User: How can a minibinder grip a site that mixes exposed aromatic and aliphatic side chains with acidic groups and an open strand edge? The target is a DUF2262 domain-containing protein from Rhodopirellula maiorica.

Target: MENQLSRPADRNRYWIEKMMTLPPEFDDRGDYFFATWMSVRGEVDVTINKQAQCNYTPQLISTLKVGLDDWIASALAYFDSVKERYGLQYINDLADPHIIVSEDGFSIFWSSELGEPNGDADVAVDYNCDDMAPYGLTIGD

Starting binder: MIIRSIRKVPAAYAFPTDRWLIRVEDDAGEIRSLSFRDSNLDLIAGVPDDDSVLARARRYGVR

Here is the predicted structure of the unmutated complex.
């Protein structure tokens, strides 16, 4: 069996099995699983995209949940350490983080108003799931 | 700067419209990662036009 995840029915069966290992707060929203976790900084929305490859593991989710406050603090520290290189040195108060697990790894991100000329934008700290280390920022709109 | 890759990322909860994940190499040789909504780019034959991508990257300070 070379690629059991290539067909829609096979991908659905795969995610049914993965759902059974997720913490009970995760809700199946069709294209993704969703939960809200509580940190010392407030609520953190967590999304696990179903289109993602096998970057998700139960160990990843458990690691993020157990250390949630530390992961958020670490992501903010990383952002602060690199933000000048990205021209974002004026951003000092990111709040209300969101975690996304996707086919590229996982990210901790915030929506931020960057002001004119940029308008509203998203800032994400991107992680490689293999070493759980941040490797850069994604800036977007 | 040089576009190194463009990949479509389907809509999800945090990004309710399709987006394009773009990696560029800036003039200093650093890889910069950008994520733009489909509607924010000019598309030619369903693929973002390189000039549109570069122009928007410059809007976010990438050189």
């Amino acid at each position: 069996m070379e690629n059991q995840l290539s067909r829609p029915a096979d991908r659905n069966r795969y995610w049914i099995e993965k759902m059974m290992t997720l913490p009970p707060e995760f809700d199946d929203r069709g294209d993704y699983f969703f939960a809200t976790w509580m940190s010392v900084r407030g609520e953190v929305d967590v999304t696990i995209n179903k289109q993602a490859q096998c970057n998700y593991t139960p160990q990843l989710i458990s690691t993020l949940k157990v250390g949630l406050d530390d992961w958020i603090a670490s992501a903010l520290a990383y952002f602060d350490s690199v933000k000048e290189r990205y021209g974002l040195q004026y951003i000092n108060d990111l709040a209300d983080p969101h975690i996304i697990v996707s086919e590229d790894g996982f990210s901790i991100f915030w929506s931020s108003e960057l002001g004119e000329p940029n308008g509203d934008a998203d800032v994400a700290v991107d992680y490689n799931c293999d070493d759980m280390a941040p490797y850069g920022l994604t800036i977007g709109d | 700067m040089i576009i190194r890759s463009i990949r479509k990322v389907p809509a999800a909860y945090a990004f309710p419209t399709d987006r394009w994940l773009i990696r560029v190499e800036d003039d200093a040789g650093e890889i910069r990662s950008l994520s733009f909504r489909d509607s924010n780019l000019d598309l030619i034959a369903g693929v973002p036009d390189d000039d549109s991508v570069l122009a928007r990257a410059r809007r976010y300070g990438v050189r």

Advisor: It must cover the greasy surface while satisfying polar groups. Initially, its third strand pairs with target I139 and D141, a loop lies over the hydrophobic residues, and arginines meet the acids. All structures and effects on binding here are computed, so they are plausible estimates rather than measurements.

User: What about R19F+L34Q? Binder R19 forms a salt bridge with target D122, and L34 grazes target T138 and I139.

Advisor: This candidate ranks far lower, with no reliable placement on the target. Losing a charge pair or making the strand more polar could be responsible.

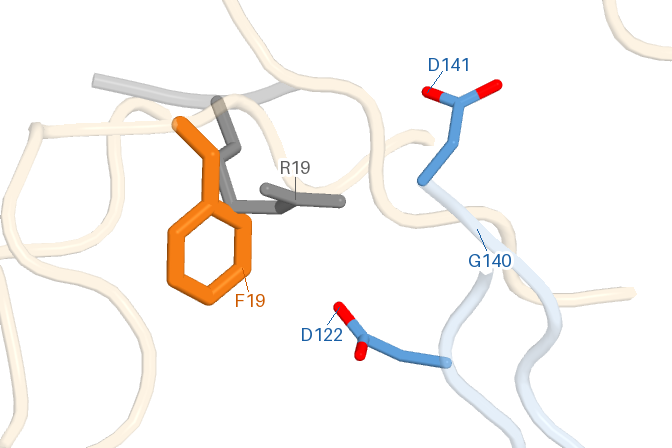
R19F beside target D122, G140 and D141, with the old side chain gray, the new orange and target residues blue. Each close-up shows one of several predicted models, with close polar atoms joined by dashes; the text counts only contacts that most of the models share.

User: And P10A+S35N? Binder P10 brushes target Q51, while S35 pairs with the backbone of target I139 and D141.

Advisor: The pair is predicted to be beneficial and becomes the parent for further changes. A10 makes no lasting contact and N35 keeps the pairing. Binder R37 gains a backbone hydrogen bond to target D141, while binder Y60 loses its bond there. The strand may settle better, though neither change can be credited alone.

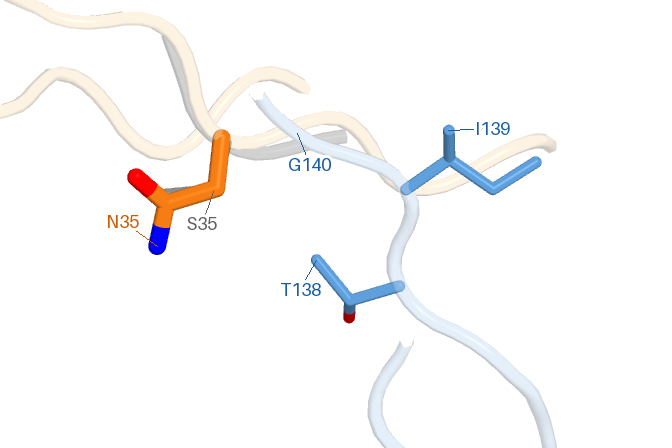
S35N beside target T138, I139 and G140.

User: What does Y60E do to the helix tyrosine resting on target I139?

Advisor: It ranks lower. Glutamate only skims target E116 and I139, probably sacrificing packing while bringing negative charge to an acidic region.

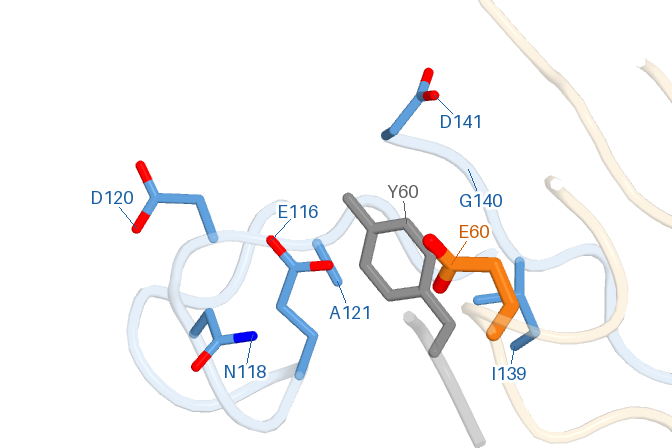
Y60E near target E116, I139 and D141.

User: How about N40Q+R59P? Binder N40 hydrogen-bonds to target D141, and R59 lies against target N118.

Advisor: The calculation strongly disfavors it and finds no convincing complex. Proline may disrupt the helix, and glutamine may overshoot the bond.

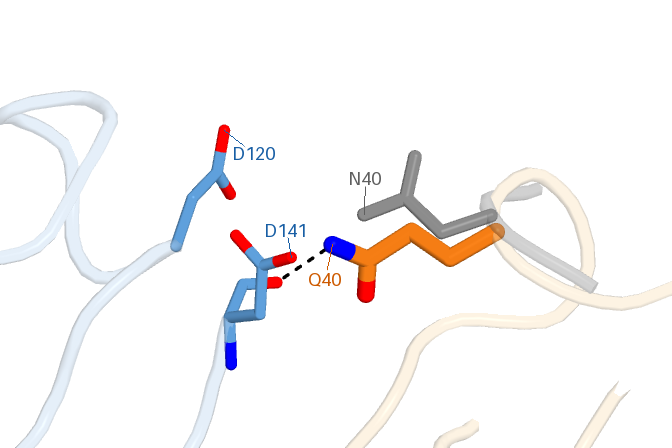
N40Q near target D120 and D141.

User: And R7H+F36R? Binder R7 pairs with target E103 and D104, and F36 contacts target D141.

Advisor: This is computed to be very unfavorable, leaving the binding mode uncertain. Histidine probably cannot maintain those salt bridges, and arginine may fit poorly in the phenyl ring's place.

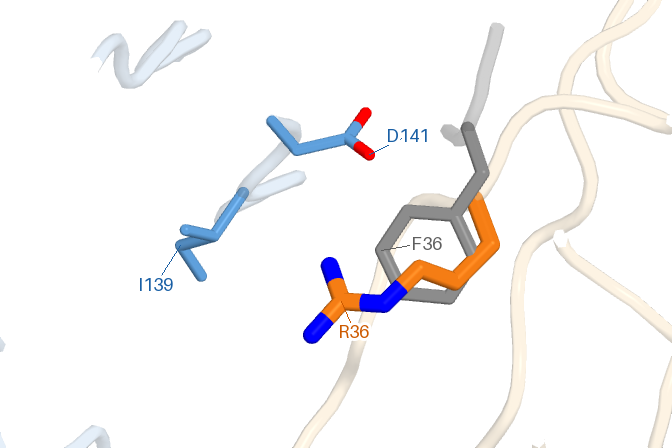
F36R near target I139 and D141.

User: What about A14P, where the loop alanine touches target F109?

Advisor: It is predicted to be neutral, so the parent stays. Proline reaches target H98 as well, but binder S33 loses its hydrogen bond to target T138, perhaps offsetting the gain.

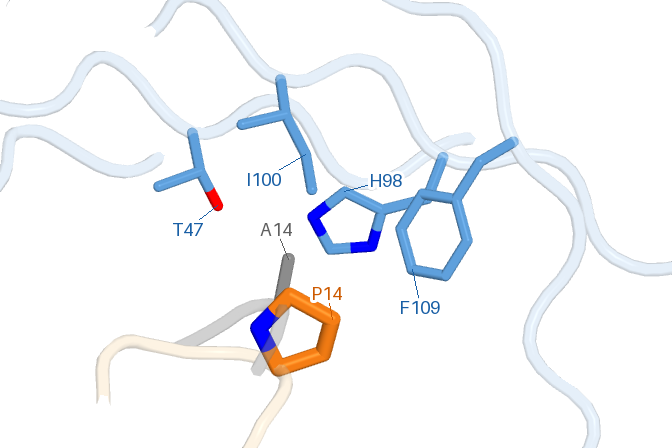
A14P among target H98, I100 and F109.

User: And Y13V+L34T? Binder Y13 covers target Y32 and F34 and bonds to D45, while L34 lightly meets target T138 and I139.

Advisor: It ranks much lower and has no dependable docked structure. Valine may cover the aromatics poorly, or the binder's fold may need L34.

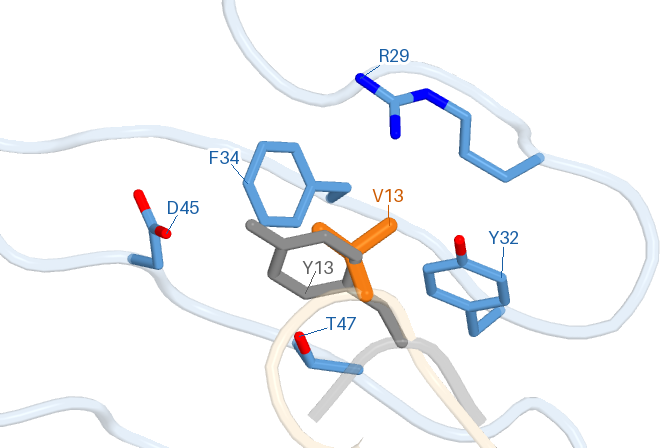
Y13V near target Y32, F34 and D45.

User: What of A12M? That alanine only grazes target Y32 and N49.

Advisor: The calculation favors it, making it the new parent. Methionine settles against target I100, suggesting that its length reaches hydrophobic surface that alanine misses.

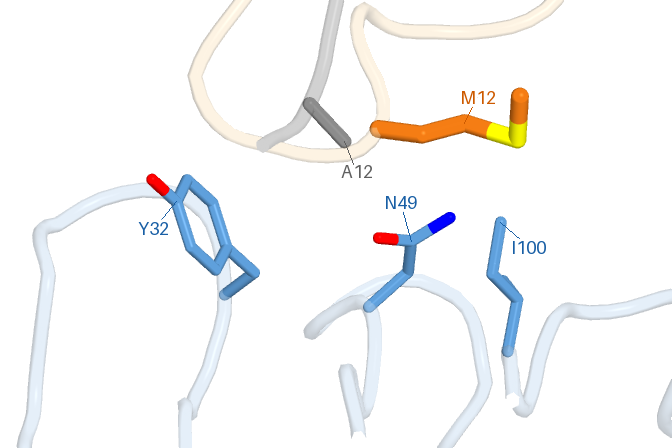
A12M beside target Y32, N49 and I100.

User: How does Y13P fare, with the tyrosine now against target Y32, T47 and F109?

Advisor: It ranks about level and is not kept. Proline lies on target Y32 and F34, so a compact ring can apparently substitute, although polar contacts shift elsewhere.

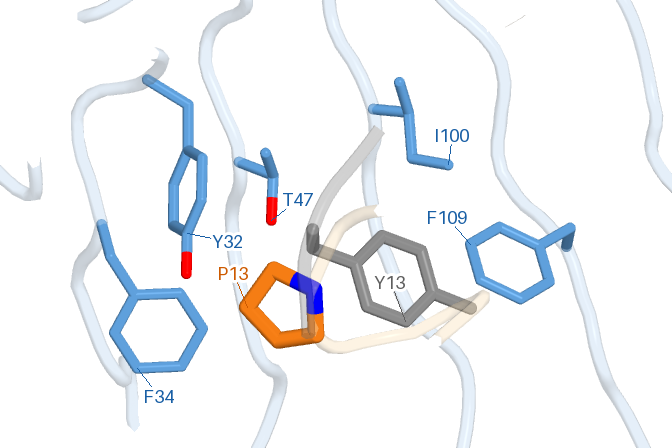
Y13P among target Y32, F34, T47 and F109.

User: And A10D+M12A? Binder A10 brushes target Q51, and M12 rests on target I100.

Advisor: The prediction is neutral, leaving the parent in place. Both new residues make only glancing contacts. D10 might compensate for the lost methionine packing, but the contacts do not show how.

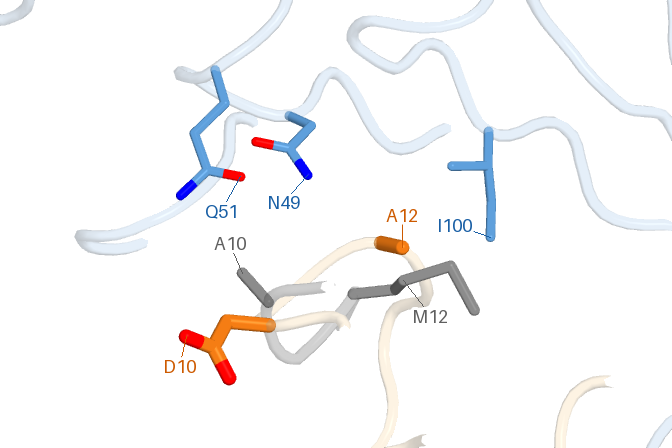
A10D+M12A near target N49, Q51 and I100.

User: What about R32M+R56M? Binder R32 lies against target Y86 and bonds to its backbone, and R56 forms a salt bridge with target D141.

Advisor: It is predicted to be highly deleterious, with no trustworthy pose. Methionine offers neither positive charge nor hydrogen-bond donors, which probably matters at one or both positions.

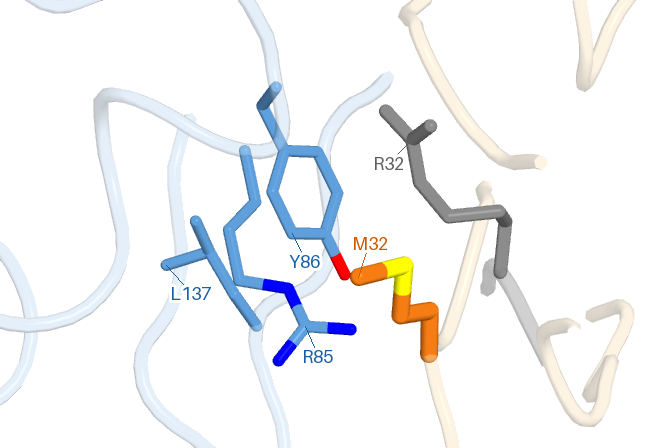
R32M beside target R85, Y86 and L137.

User: And L34K+Y60L? Binder L34 skims target T138 and I139, while Y60 contacts target L114, A121, I139 and D141.

Advisor: This candidate ranks far lower and cannot be placed with confidence. Lysine may unsettle a hydrophobic position, and leucine lacks tyrosine's broad face.

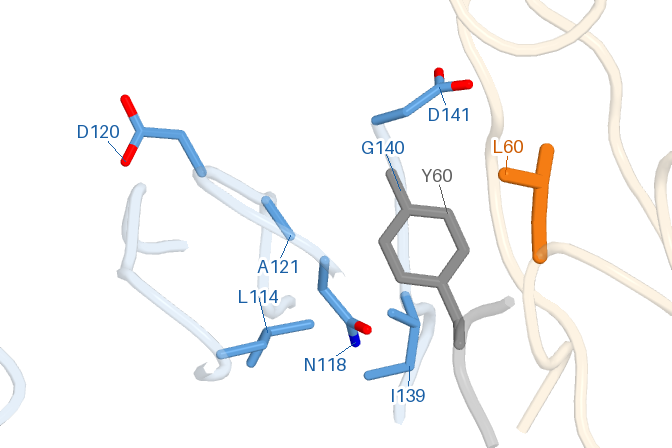
Y60L, laid onto the parent's pose, near target L114, A121, I139 and D141.

User: How about E30L+F36M? Binder E30 has no persistent partner, and F36 leans on target D141.

Advisor: It is computed to be strongly unfavorable. L30 reaches target R85, but M36 scarcely meets D141, which also loses contacts with binder R19, R56 and Y60. The phenyl ring may organize that cluster.

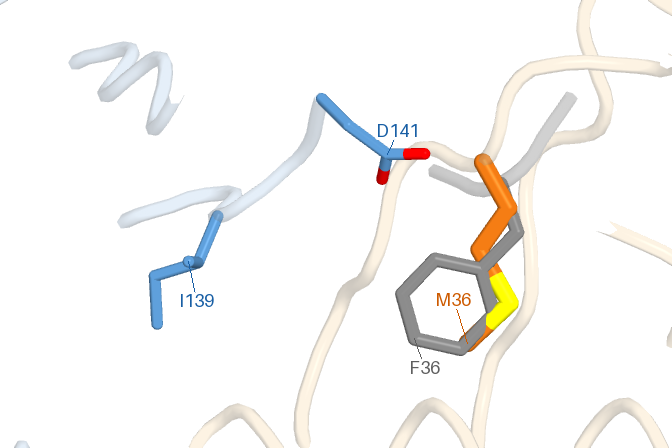
F36M near target I139 and D141.

User: And R19H+S33L? Binder R19 now pairs with target D141, while S33 hydrogen-bonds to target T138 and the I139 backbone.

Advisor: The calculation heavily disfavors it. H19 has no stable contact, and L33 keeps the backbone pairing without the T138 bond. Either polar loss could contribute, as could leucine's bulk.

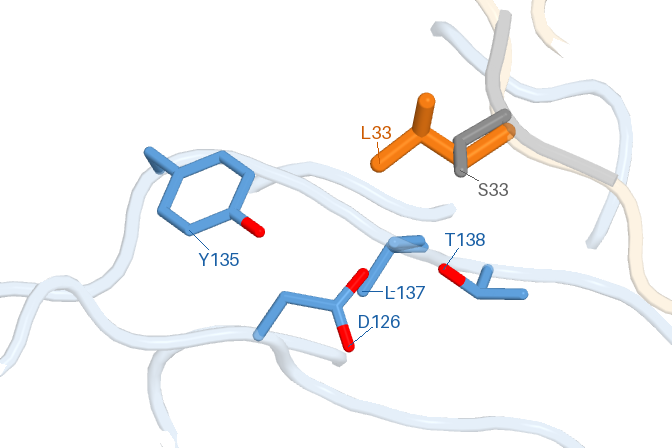
S33L beside target L137 and T138.

User: What about S33T+N35Q, at the two residues paired with the backbone of target I139 and D141?

Advisor: It ranks much lower. The pairing survives, but the bond to target T138 disappears, as do binder R19's salt bridge and R32's bond to target Y86. Larger side chains may shift the strand.

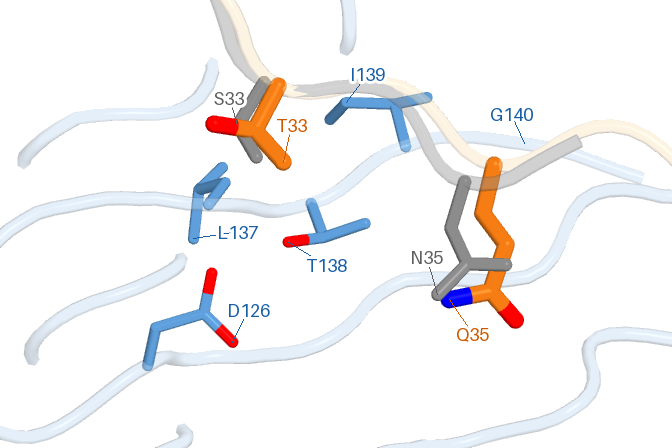
S33T+N35Q along target T138, I139 and G140.

User: And M12H+Y13T? Binder M12 touches target I100, and Y13 touches target Y32, T47 and F109.

Advisor: This is predicted to be deleterious. H12 meets target Y32 and I100, and T13 meets Y32 and F34, but these more polar residues may suit the greasy patch less well. Binder R19 also loses its salt bridge.

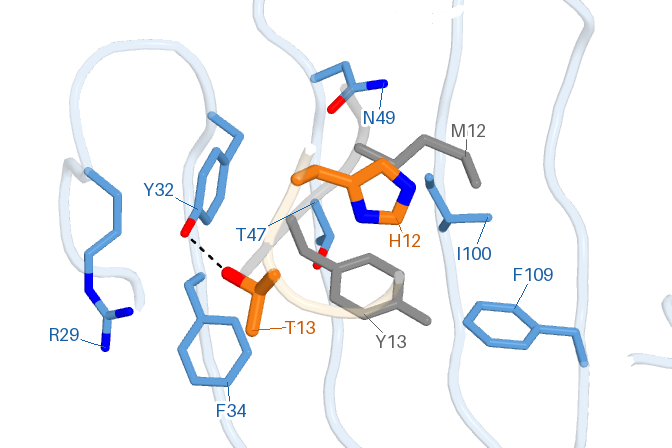
M12H+Y13T near target Y32, F34 and I100.

User: What happens with Y13P+A14P? Binder Y13 has those same partners, and A14 currently has no consistent one.

Advisor: The pair ranks far higher and becomes the parent. P13 covers target Y32 and F34, with a backbone hydrogen bond to T47, while P14 sits on target H98, I100 and F109. Each change alone is computed to be neutral, A14P in an earlier parent, so adjacent prolines may cooperate to hold the loop in a matching shape.

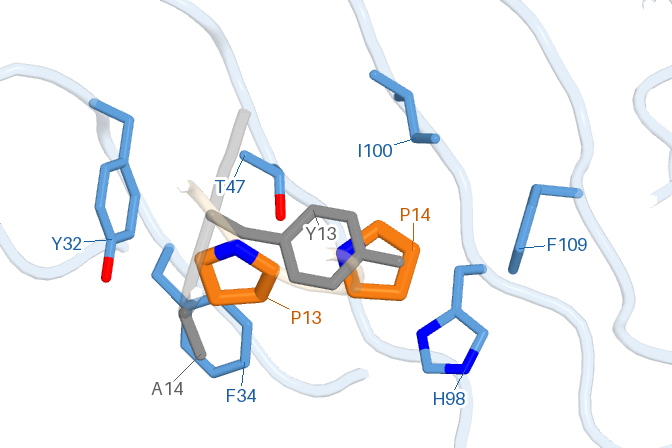
Y13P+A14P against target Y32, F34, T47, H98, I100 and F109.

User: And F15M+Y60E? Binder F15 rests on target I100 and F109, and Y60 on target N118, I139 and D141.

Advisor: The calculation disfavors it. M15 retains only F109, and E60 just brushes N118 and I139. Reduced packing is a likely cause, consistent with Y60E alone.

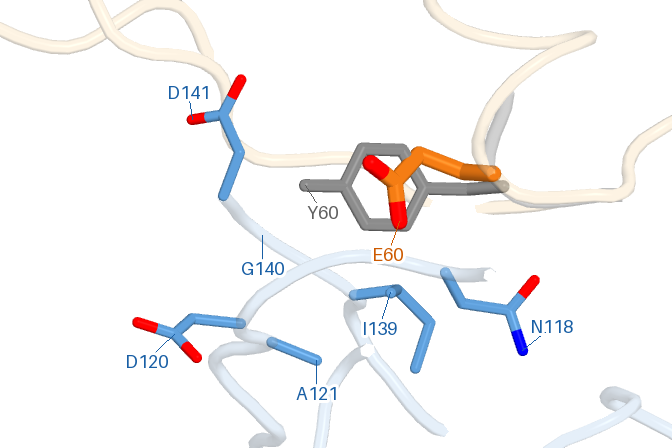
Y60E near target N118, I139 and D141.

User: What about P13L+N40R? Binder P13 contacts target Y32, F34 and T47, and N40 bonds to target D141.

Advisor: It is computed to be very unfavorable. L13 keeps the same partners but may loosen the loop. R40 bonds to the backbone of D141, while binder R19 and R37 each lose an interaction with that residue, possibly through crowding.

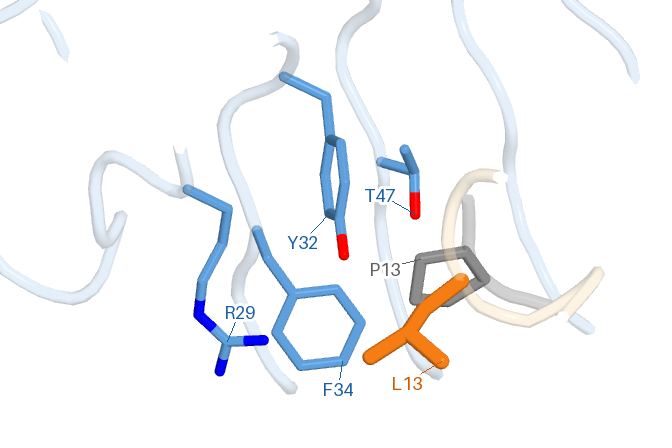
P13L beside target Y32, F34 and T47.

User: Which candidate is best overall, and what does this target want?

Advisor: The best carries P10A+A12M+Y13P+A14P+S35N and ranks far higher than the start, with a confidently predicted interface.

Final binder: MIIRSIRKVAAMPPFPTDRWLIRVEDDAGEIRSLNFRDSNLDLIAGVPDDDSVLARARRYGVR

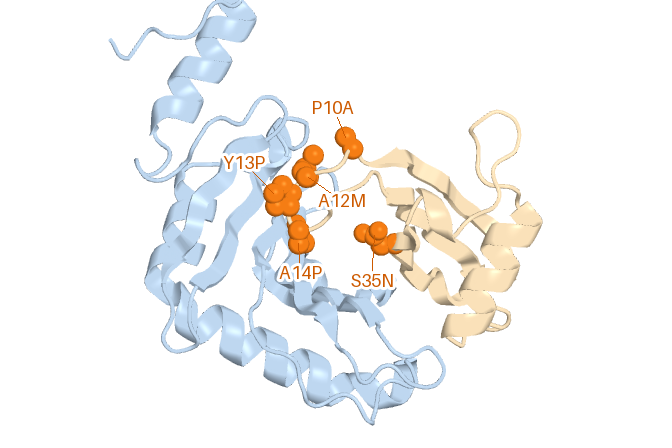
The final complex, with the target pale blue, the binder pale orange and changed side chains as orange spheres.

The predictions favor a nonpolar, probably rigid loop at binder positions 12 to 15: methionine, two prolines and phenylalanine spread over target Y32, F34, H98, I100 and F109. They also favor compact polar residues, S33 and N35, where the binder's backbone pairs with target I139 and D141.

Around target D141, the preferred binder keeps aromatic F36 and Y60, hydrogen-bonding R37 and N40, and positive R19 and R56. Farther out, binder R7 meets target E103 and D104, and binder R32 lies on target Y86.

The calculations argue against glutamate at 60. They also disfavor replacing the salt-bridging arginines, enlarging 33 or 40, removing the ring at 36 and making L34 polar, although those lessons come from paired changes and are less certain for any one position.